Reading a Nanobody Interface on a Helix-Turn-Helix Protein, Mutation by Mutation

Target, a helix-turn-helix domain-containing protein from Cupriavidus (possibly one domain of it): MKLAEYLDSTKTSQAAFAKLLGVSQGLVYQWIAGKRPISAEQCPVIERITGGAVTCEELNDRVDWAFVRASRVGAPRDAPAKKSGKPKSAAQLDHPEAA
Starting binder, a nanobody: QVQLVESGGGSVQAGGSLRLSCAASGYTSSIVVMGWFRQAPGKEREGVAALIPILDKTYYADSVKGRFTVSLDNAKNTVYLQMNSLKPEDTALYYCAAVLALIPDKLDPKQYDYWGQGTQVTVSA

Modelled complex:
């Protein structure tokens, strides 16, 4: 589900959603308008607060989320890291933590 | 992770008042929605009231609007349900519940993850 569709379904304004996340309303507007990419750090927070209705994969297609999800506590890394089909920004390094 | 403890239940005559309390502990800063639910013998659990603490937004079942008020005491991490003009139909086991996400229906018990043990409210005619 897209973030904008989720906010409509829960009758939540962009300002209210920003308050729940502890970010500015302008940032949420830029995310929904497609003017600013959603950072790798914010994607899991949004997925959690939406109860999984809006996924990291829907929010950011430049991160190898399959690799991130596979790198769980105590699990060996089974799959090689995959690059997304798009260039990564310098600020978005996909490096999941394994326990 | 989140523990909820209800108190304040009891017996009262019709027209009376009670105030229920729900003390939250654990990861309380992660709570997005808190709700009050009730279940009468032989009936399904139903939503009574809900609160989104950060937004100070409240929701009520039609059957309790104007009689029940949900409120928050941030200092005590405690949510209250003030029940006025009580009716015999309000007799039920009352539960506090919480969820760490926004949900489409704030009065749907199936959307809540954390539950208290319940407190009995009995309203005699």

Helix-turn-helix domains are best known for binding DNA. Here one serves as the surface that a nanobody must recognize. Both the structures and the verdicts on binding are computed, not measured in a laboratory. Numbering simply runs along each chain, not by an antibody scheme.

In the starting model, the nanobody covers a patch of the target that is largely nonpolar, built from Ala16, Phe17, Leu20 and Ile49 on its helices. Around these lie more polar residues: Tyr6, Thr10 and Lys19, also helical, and Thr12 in a loop. All three binder loops take part. From CDR1, Val32 rests on the target's Ile49. From CDR2, Ile54 and Leu55 cover Lys19 and Leu20, Leu55 also reaches Ala16, and the backbone of Ile54 hydrogen-bonds to Lys19. CDR3 does the most. Its Leu102 sits among the target's Tyr6, Thr12, Phe17 and Leu20, and its backbone hydrogen-bonds to Tyr6 and to the backbone of Ile49. Nearby, Ala101 meets Ile49, Pro104 meets Thr10, and the Lys106 side chain hydrogen-bonds to the backbone of Thr10.

Each mutant below is compared with the parent, meaning the best design so far.

Mutant 1. Val99Ala/Lys106Val/Asp108Ser changes three CDR3 residues. In the parent, only Lys106 has a steady contact with the target, its side-chain hydrogen bond to the backbone of Thr10. The triple mutant is predicted to be neutral, and the parent stays. None of the three new residues makes a steady contact, and Leu102 gives up its contact with the target's Tyr6. Valine cannot form a side-chain hydrogen bond, so the bond to Thr10 probably adds little here, although a small cost could be hidden by the other two mutations.

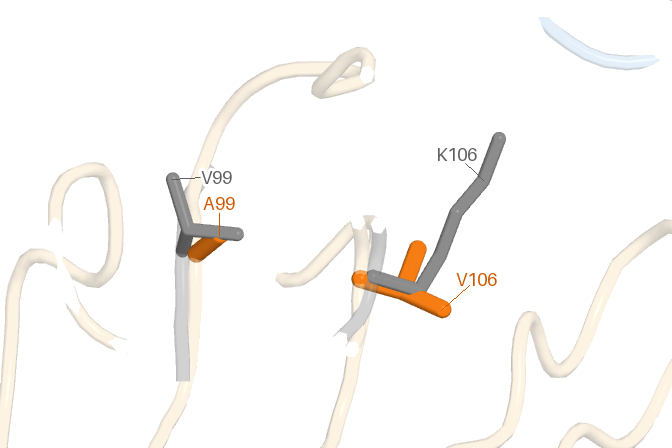
Close-up of Lys106Val and Val99Ala, old side chains gray and new ones orange, with the old binder laid onto the new pose; target residues would be blue, but none is close enough to be drawn. Throughout, dashed lines are the polar contacts of just the one model drawn; the text goes by what most predictions agree on, which may be fewer bonds.

Mutant 2. Leu100Ile/Ala101Gly alters two neighbors in CDR3. Leu100 only grazes the target's Arg48 and Ile49, while Ala101 sits firmly against Ile49. The double mutant is predicted to impair binding, and the parent is kept. The model gives no dependable pose, so new contacts cannot be read. Glycine has no side chain to cover Ile49, which may explain part of the loss, but the two mutations are not separated.

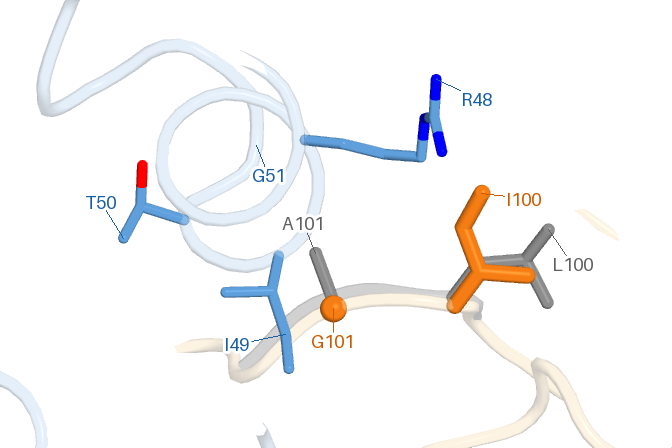
Close-up of Ala101Gly and Leu100Ile, with the mutant laid onto the parent's pose and the target's Arg48, Ile49, Thr50 and Gly51 drawn.

Mutant 3. Ile54Phe is a single mutation in CDR2. Ile54 lies against the target's Lys19 and Leu20, and its backbone hydrogen-bonds to Lys19. The result is a predicted loss, so Ile54 remains in the parent. The modelled complex is too uncertain to show what Phe54 touches. Phenylalanine is nonpolar like isoleucine but bulkier, so it may not fit this spot unless its surroundings change too.

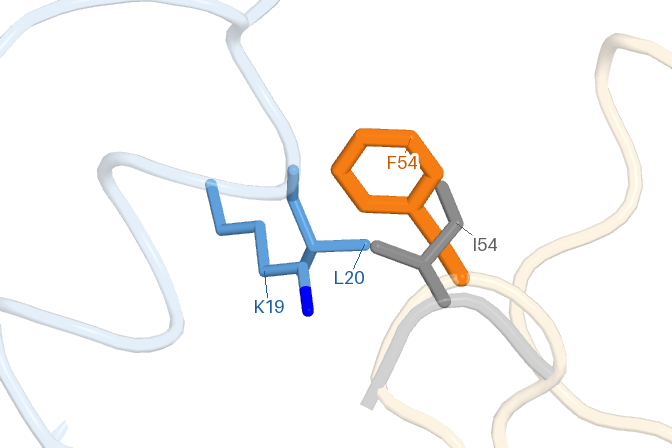
Close-up of Ile54Phe beside the target's Lys19 and Leu20.

Mutant 4. Ser30Arg/Ile52Pro/Ile54Phe combines a CDR1 mutation with two in CDR2. Ser30 has no steady contact, Ile52 brushes the target's Leu20, and Ile54 has the contacts just described. This triple mutant is predicted to improve binding, and it becomes the parent. The pose shifts: Arg30 now lies against the target's Arg48 despite their like charges, Phe54 covers Leu20, and Pro52 touches nothing steadily. Some contacts disappear, including the Ile54 backbone hydrogen bond and Leu55's hold on Leu20. Arg30's added contact may help, but the gain belongs to the set, and Phe54 fared badly alone.

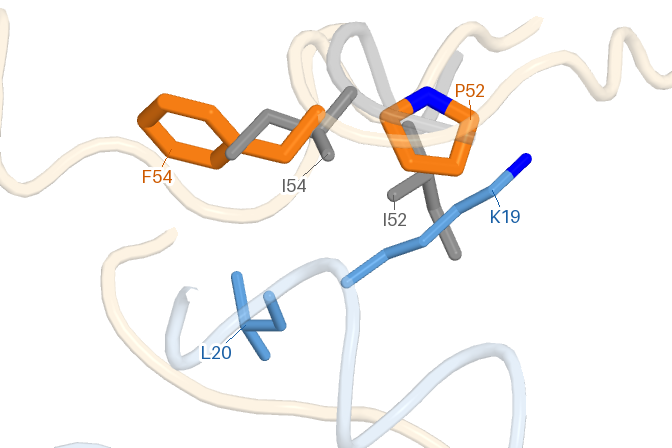
Close-up of Ile54Phe and Ile52Pro, with the target's Lys19 and Leu20 drawn.

Mutant 5. Arg30Gln tests the new CDR1 residue by itself. Arg30 rests on the target's Arg48, with two positive charges close together. The mutation is predicted to be neutral, and the parent keeps Arg30. Gln30 still lies against Arg48, now without a charge of its own. That suggests position 30 does not depend on a positive charge.

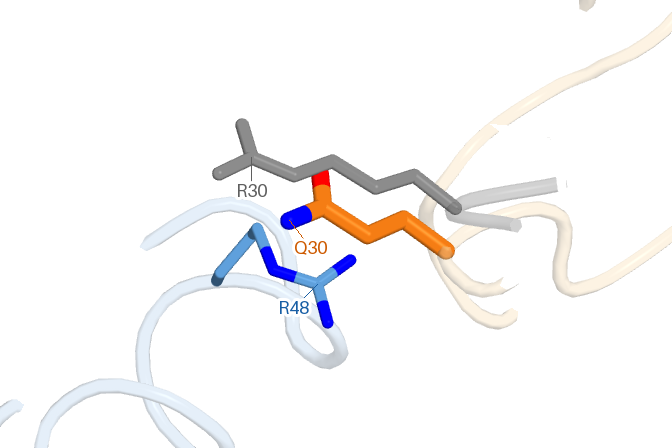
Close-up of Arg30Gln beside the target's Arg48.

Mutant 6. Phe54Ser/Leu100Gly/Leu102Lys replaces three nonpolar residues. Phe54 covers the target's Leu20, and Leu100 grazes Arg48 and Ile49. Leu102 contacts Tyr6, Thr10, Thr12, Phe17 and Leu20, besides its backbone hydrogen bonds to Tyr6 and Ile49. A large predicted loss follows, and the parent is unchanged. No trustworthy pose emerges. Putting a charged lysine where leucine met Phe17 and Leu20 is a likely contributor, but the three effects cannot be told apart.

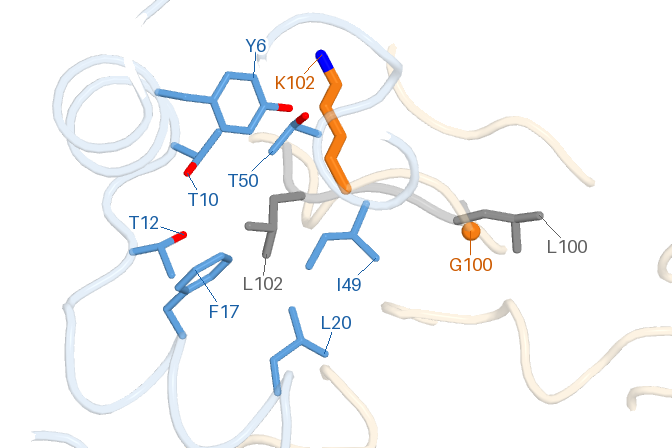
Close-up of Leu102Lys and Leu100Gly, with the mutant laid onto the parent's pose and the target's Tyr6, Thr10, Thr12, Phe17, Leu20, Ile49 and Thr50 drawn.

Mutant 7. Arg30Gln/Phe54Ala/Pro104Asp touches all three loops. Arg30 lies on the target's Arg48, Phe54 on Leu20 and Pro104 on Thr10. The combination is predicted to be strongly deleterious, and the parent stands. Its contacts cannot be read with confidence. Because Arg30Gln alone is neutral, suspicion falls on the other two: alanine covers far less nonpolar surface than phenylalanine, and aspartate brings a charge. Which matters more is unresolved.

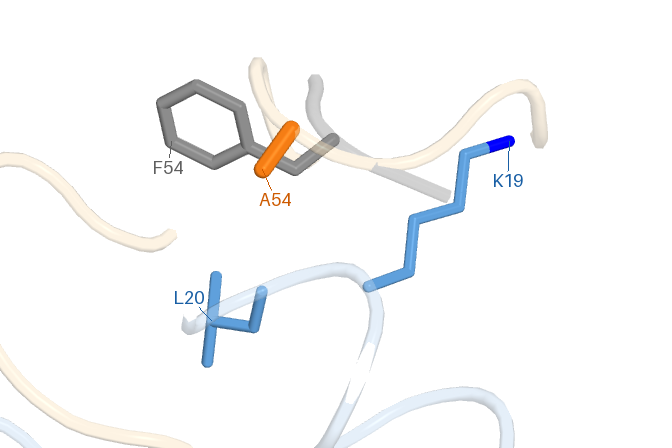
Close-up of Phe54Ala beside the target's Lys19 and Leu20.

Mutant 8. Ala101Pro is a single CDR3 mutation. In the current parent, Ala101 makes only light contact with the target's Arg48, Ile49 and Gly51. Its replacement is predicted to impair binding severely, so Ala101 stays. The model does not settle on a reliable arrangement. Proline is nonpolar, so polarity is not the problem; its rigid ring may instead prevent the loop from keeping its shape.

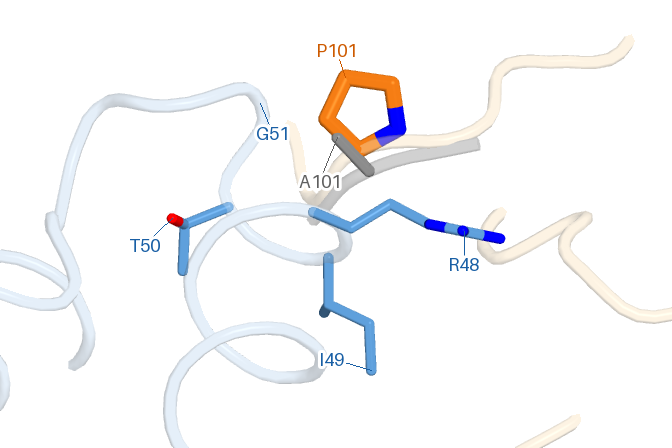
Close-up of Ala101Pro, with the target's Arg48, Ile49, Thr50 and Gly51 drawn.

Mutant 9. Phe54Pro/Ala101Gly/Pro104Thr again spans CDR2 and CDR3. Phe54 covers the target's Leu20, Ala101 lightly meets Arg48, Ile49 and Gly51, and Pro104 rests on Thr10. Computation expects a large loss, and the parent is retained. With no firm pose, the new contacts remain unknown. Losing the aromatic ring at 54 and the methyl group at 101 would both reduce nonpolar cover, though neither can be blamed separately.

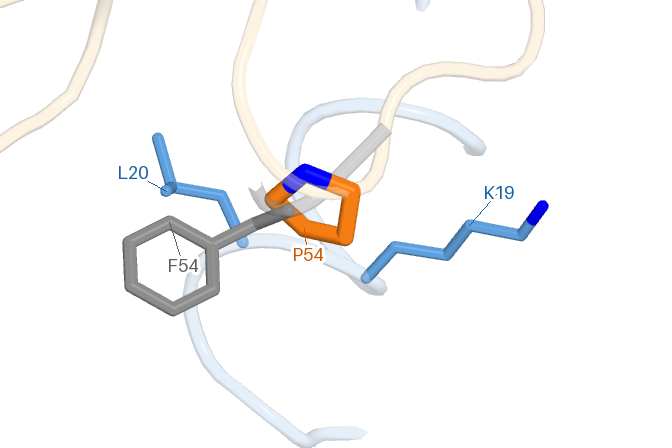
Close-up of Phe54Pro, with the mutant laid onto the parent's pose and the target's Lys19 and Leu20 drawn.

Mutant 10. Ala101Ile returns to the center of CDR3. Ala101's contacts with the target's Arg48, Ile49 and Gly51 are slight. This single mutation brings a large predicted gain, and the mutant becomes the parent. The pose shifts, and Ile101 now sits firmly against Ile49 and Gly51. Its larger nonpolar side chain probably covers Ile49 better than alanine's methyl group does.

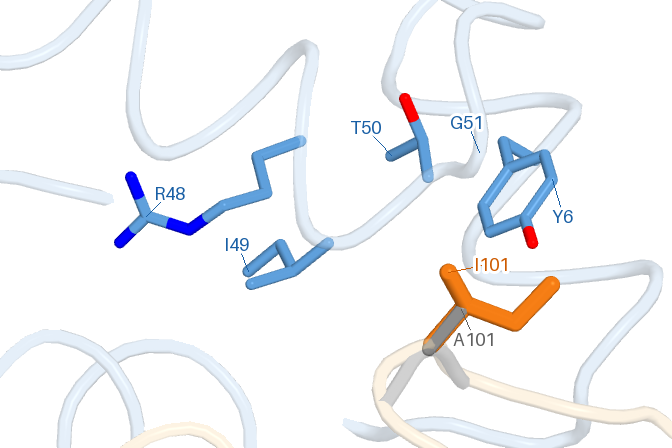
Close-up of Ala101Ile, with the target's Tyr6, Arg48, Ile49, Thr50 and Gly51 drawn.

Mutant 11. Arg30Gly/Phe54Ile/Lys106Leu changes one residue in each loop. Arg30 lies on the target's Arg48, Phe54 now covers both Ala16 and Leu20, and the Lys106 side chain hydrogen-bonds to the backbone of Thr10. The triple mutant is predicted to bind far worse, leaving the parent in place. The pose is too doubtful to interpret. Glycine removes the side chain over Arg48 and isoleucine lacks an aromatic ring, but the loss cannot be divided among the three.

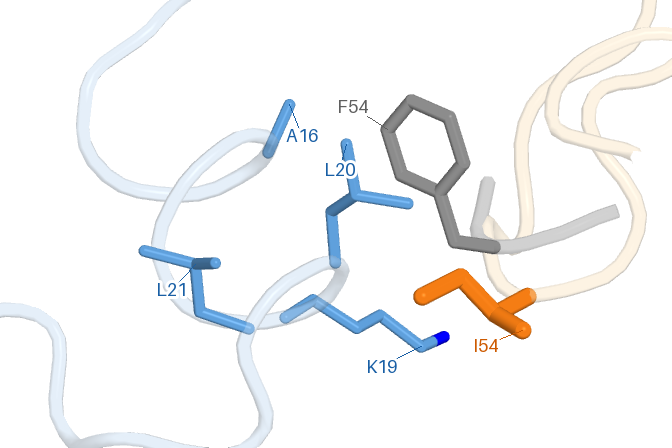
Close-up of Phe54Ile, with the target's Ala16, Lys19, Leu20 and Leu21 drawn.

Mutant 12. Phe54Ile/Ile101Ala/Gln111Leu restores two starting residues and changes a third. Phe54 covers the target's Ala16 and Leu20, Ile101 holds Ile49 and Gly51, and Gln111 has no steady contact. The prediction is a large loss, and the parent is kept. In the shifted pose, Ile54 meets Lys19 and Leu20, while Ala101 only skims Arg48, Ile49, Thr50 and Gly51. Leu55 gains Lys19 and Leu20, and Leu102 gains Ile49, so new contacts do not guarantee a better prediction. Weaker cover from the smaller Ala101 is a plausible part of the cause.

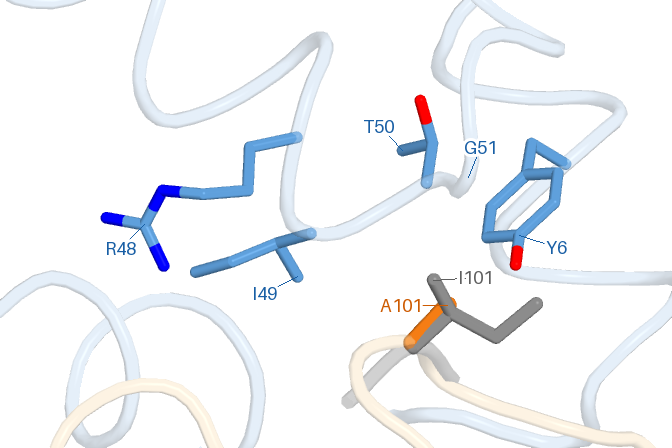
Close-up of Ile101Ala, with the target's Tyr6, Arg48, Ile49, Thr50 and Gly51 drawn.

Mutant 13. Phe54Tyr/Ile101Leu/Pro104Val makes three fairly conservative mutations. Phe54 lies on the target's Ala16 and Leu20, Ile101 on Ile49 and Gly51, and Pro104 on Thr10. Together they are predicted to be highly deleterious, and the parent does not change. The new side chains keep these contacts, Tyr54 adds Lys19, Leu101 adds Lys88, and the binder's Asp56 gains a salt bridge to Lys19. However, the pose shifts, Leu102 loses its backbone hydrogen bond to Tyr6 and its contact with Thr12, and Lys106 loses its bond to Thr10. The disturbance around Leu102 may outweigh the additions.

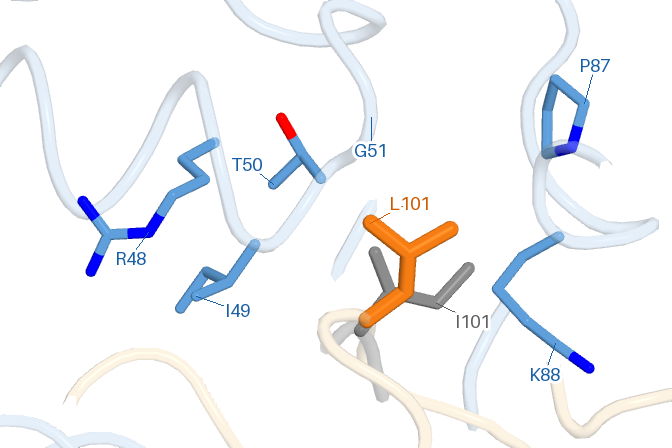
Close-up of Ile101Leu, with the old binder laid onto the new pose and the target's Arg48, Ile49, Thr50, Gly51, Pro87 and Lys88 drawn.

Mutant 14. Ile101Ser/Leu102Thr/Ile103Val rewrites three consecutive CDR3 residues. Ile101 covers the target's Ile49 and Gly51. Leu102 contacts Tyr6, Thr10, Thr12, Phe17 and Leu20 and holds the two backbone hydrogen bonds, while Ile103 merely brushes Thr10. Binding is predicted to suffer greatly, and the parent remains. No convincing pose is found. Serine and threonine are smaller and more polar than the residues they replace, a poor match for Ile49, Phe17 and Leu20, although the mutations are not isolated.

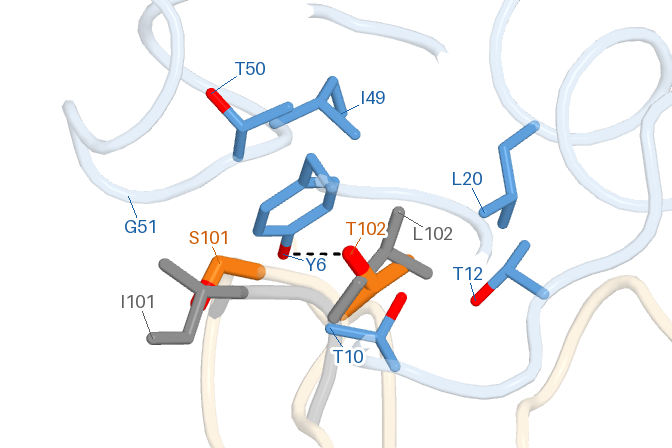
Close-up of Leu102Thr and Ile101Ser, with the target's Tyr6, Thr10, Thr12, Leu20, Ile49, Thr50 and Gly51 drawn.

Mutant 15. Phe54Leu examines the CDR2 position alone. Phe54 covers the target's Ala16 and Leu20. The mutation is predicted to be deleterious, so the parent keeps Phe54. Leu54 still meets Leu20 but no longer Ala16. The pose shifts, and Leu55 gains contacts with Lys19 and Leu20 that evidently do not compensate. Leucine is nonpolar too, so the broader aromatic ring may be what suits this surface.

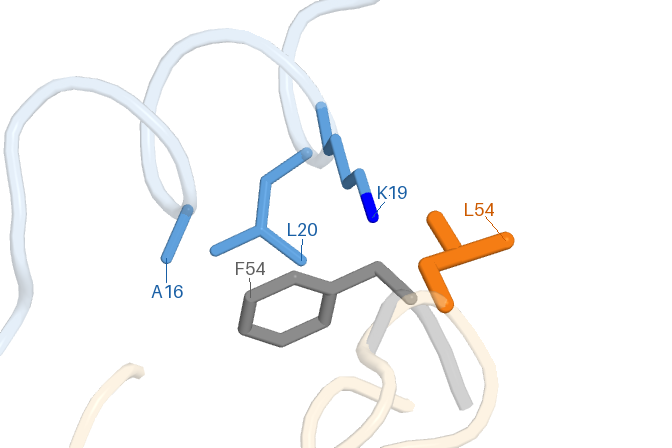
Close-up of Phe54Leu, with the target's Ala16, Lys19 and Leu20 drawn.

Mutant 16. Val33Ile/Leu55Met pairs a CDR1 mutation with one in CDR2. Val33 has no steady contact with the target, and Leu55 rests on Ala16. The pair is predicted to be beneficial, and this mutant becomes the parent. In its shifted pose Ile33 still makes no steady contact, while Met55 leaves Ala16 and lies against Thr12. Methionine's long, flexible side chain may help it reach Thr12, but Ile33 could also contribute indirectly, so the credit is shared.

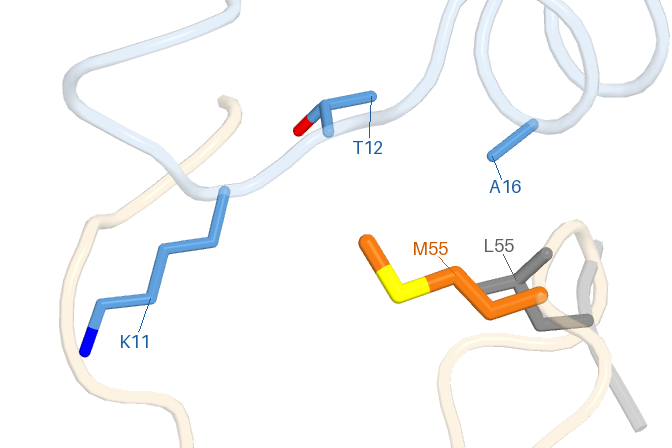
Close-up of Leu55Met, with the target's Lys11, Thr12 and Ala16 drawn.

Mutant 17. Ile101Ala reverses one mutation within the new parent. Ile101 sits against the target's Ile49 and Gly51. A loss is predicted, and Ile101 is retained. Ala101 keeps Ile49 but drops Gly51, and the pose shifts. The smaller side chain offers less nonpolar cover, consistent with the opposite exchange in mutant 10.

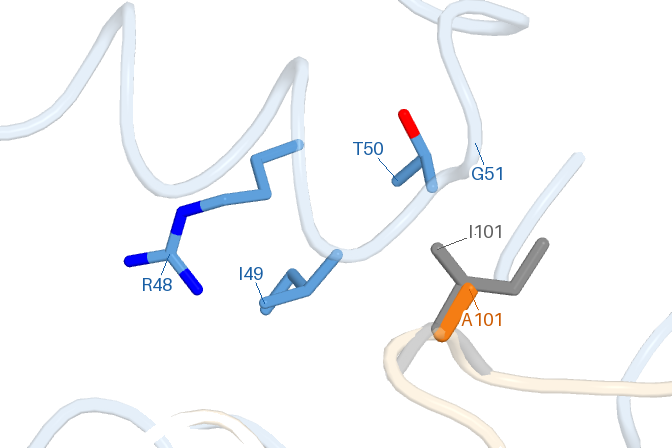
Close-up of Ile101Ala, with the old binder laid onto the new pose and the target's Arg48, Ile49, Thr50 and Gly51 drawn.

Mutant 18. Ile31Ser/Phe54Leu/Asp113Ala changes one residue in each loop. Neither Ile31 nor Asp113 has a steady contact, whereas Phe54 now covers the target's Ala16, Lys19 and Leu20. The triple mutant is predicted to be far weaker, and the parent is unchanged. Its pose is unreliable. Phe54Leu was harmful alone in an earlier parent and probably contributes here; the contacts do not show what the other two add.

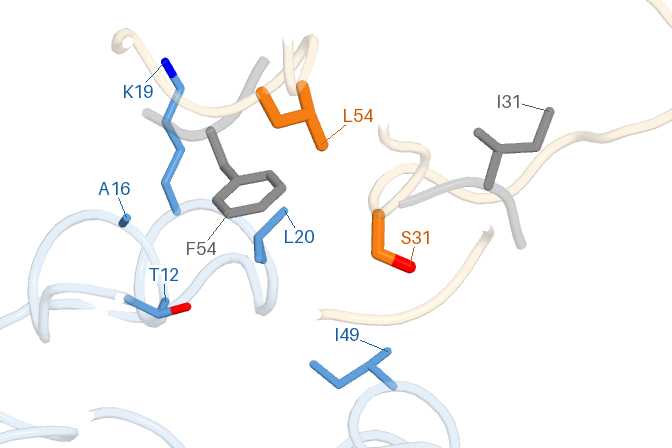
Close-up of Phe54Leu and Ile31Ser, with the target's Thr12, Ala16, Lys19, Leu20 and Ile49 drawn.

Mutant 19. Lys106Thr revisits the edge of CDR3. The Lys106 side chain hydrogen-bonds to the backbone of the target's Thr10. The mutation is predicted to make no real difference, and the parent keeps Lys106. Thr106 has no steady contact, so the bond disappears without a visible penalty. This agrees with mutant 1: the bond seems dispensable.

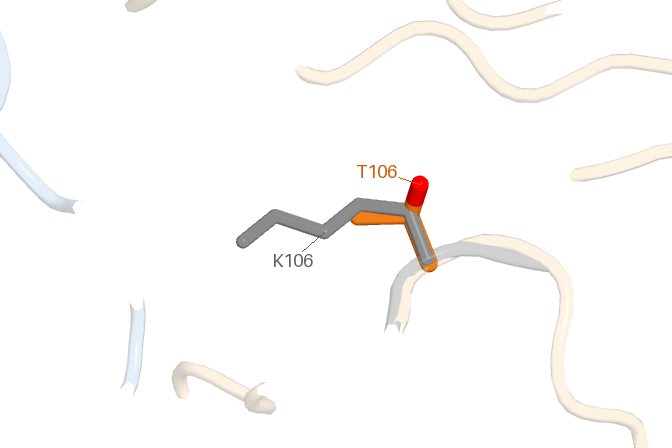
Close-up of Lys106Thr, with the old binder laid onto the new pose and no target residue close enough to be drawn.

The best design overall is therefore mutant 16, which carries Ser30Arg, Val33Ile, Ile52Pro, Ile54Phe, Leu55Met and Ala101Ile. It is predicted to bind far better than the starting nanobody, with a confidently modelled interface.

Final binder: QVQLVESGGGSVQAGGSLRLSCAASGYTSRIVIMGWFRQAPGKEREGVAALPPFMDKTYYADSVKGRFTVSLDNAKNTVYLQMNSLKPEDTALYYCAAVLILIPDKLDPKQYDYWGQGTQVTVSA

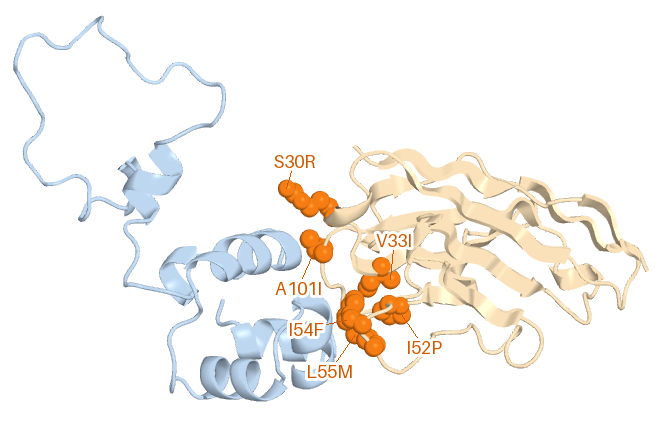
The whole final complex, with the target pale blue, the binder pale orange, and the side chains that differ from the start shown as orange spheres.

What does this target want from a binder? The predictions favor a nonpolar core in CDR3 and CDR2 with a more tolerant rim. At position 101, isoleucine is the clearest choice: it covers the target's Ile49 and Gly51, and exchanges with alanine in both directions support it. Proline there is strongly disfavored. Glycine, serine and leucine appear only in losing combinations, so their separate costs are unknown.

Leu102 is the other CDR3 anchor, set among Tyr6, Thr10, Thr12, Phe17 and Leu20, with backbone hydrogen bonds to Tyr6 and Ile49. The predictions favor leaving it alone; lysine and threonine both occur in heavily losing sets, though never by themselves.

Position 54 favors phenylalanine over Ala16, Lys19 and Leu20, but only in the right surroundings. It was unfavorable alone in the starting design, then part of a winning set, after which leucine proved worse. Serine, alanine, proline, isoleucine and tyrosine all sit in losing combinations there. Methionine at 55, against Thr12, looks promising alongside Ile33, but is untested alone.

The rim is more forgiving. Position 30 accepts arginine or glutamine against Arg48, and position 106 can lose its hydrogen bond to Thr10 without a clear cost. Pro104 lies on Thr10, but its replacements were never isolated, so its importance remains open. Val32, on Leu20 in the final model, was never varied. Above all, the predictions advise against trading the nonpolar side chains at 54, 101 and 102 for small or polar ones, and against judging a mutant by its number of new contacts alone.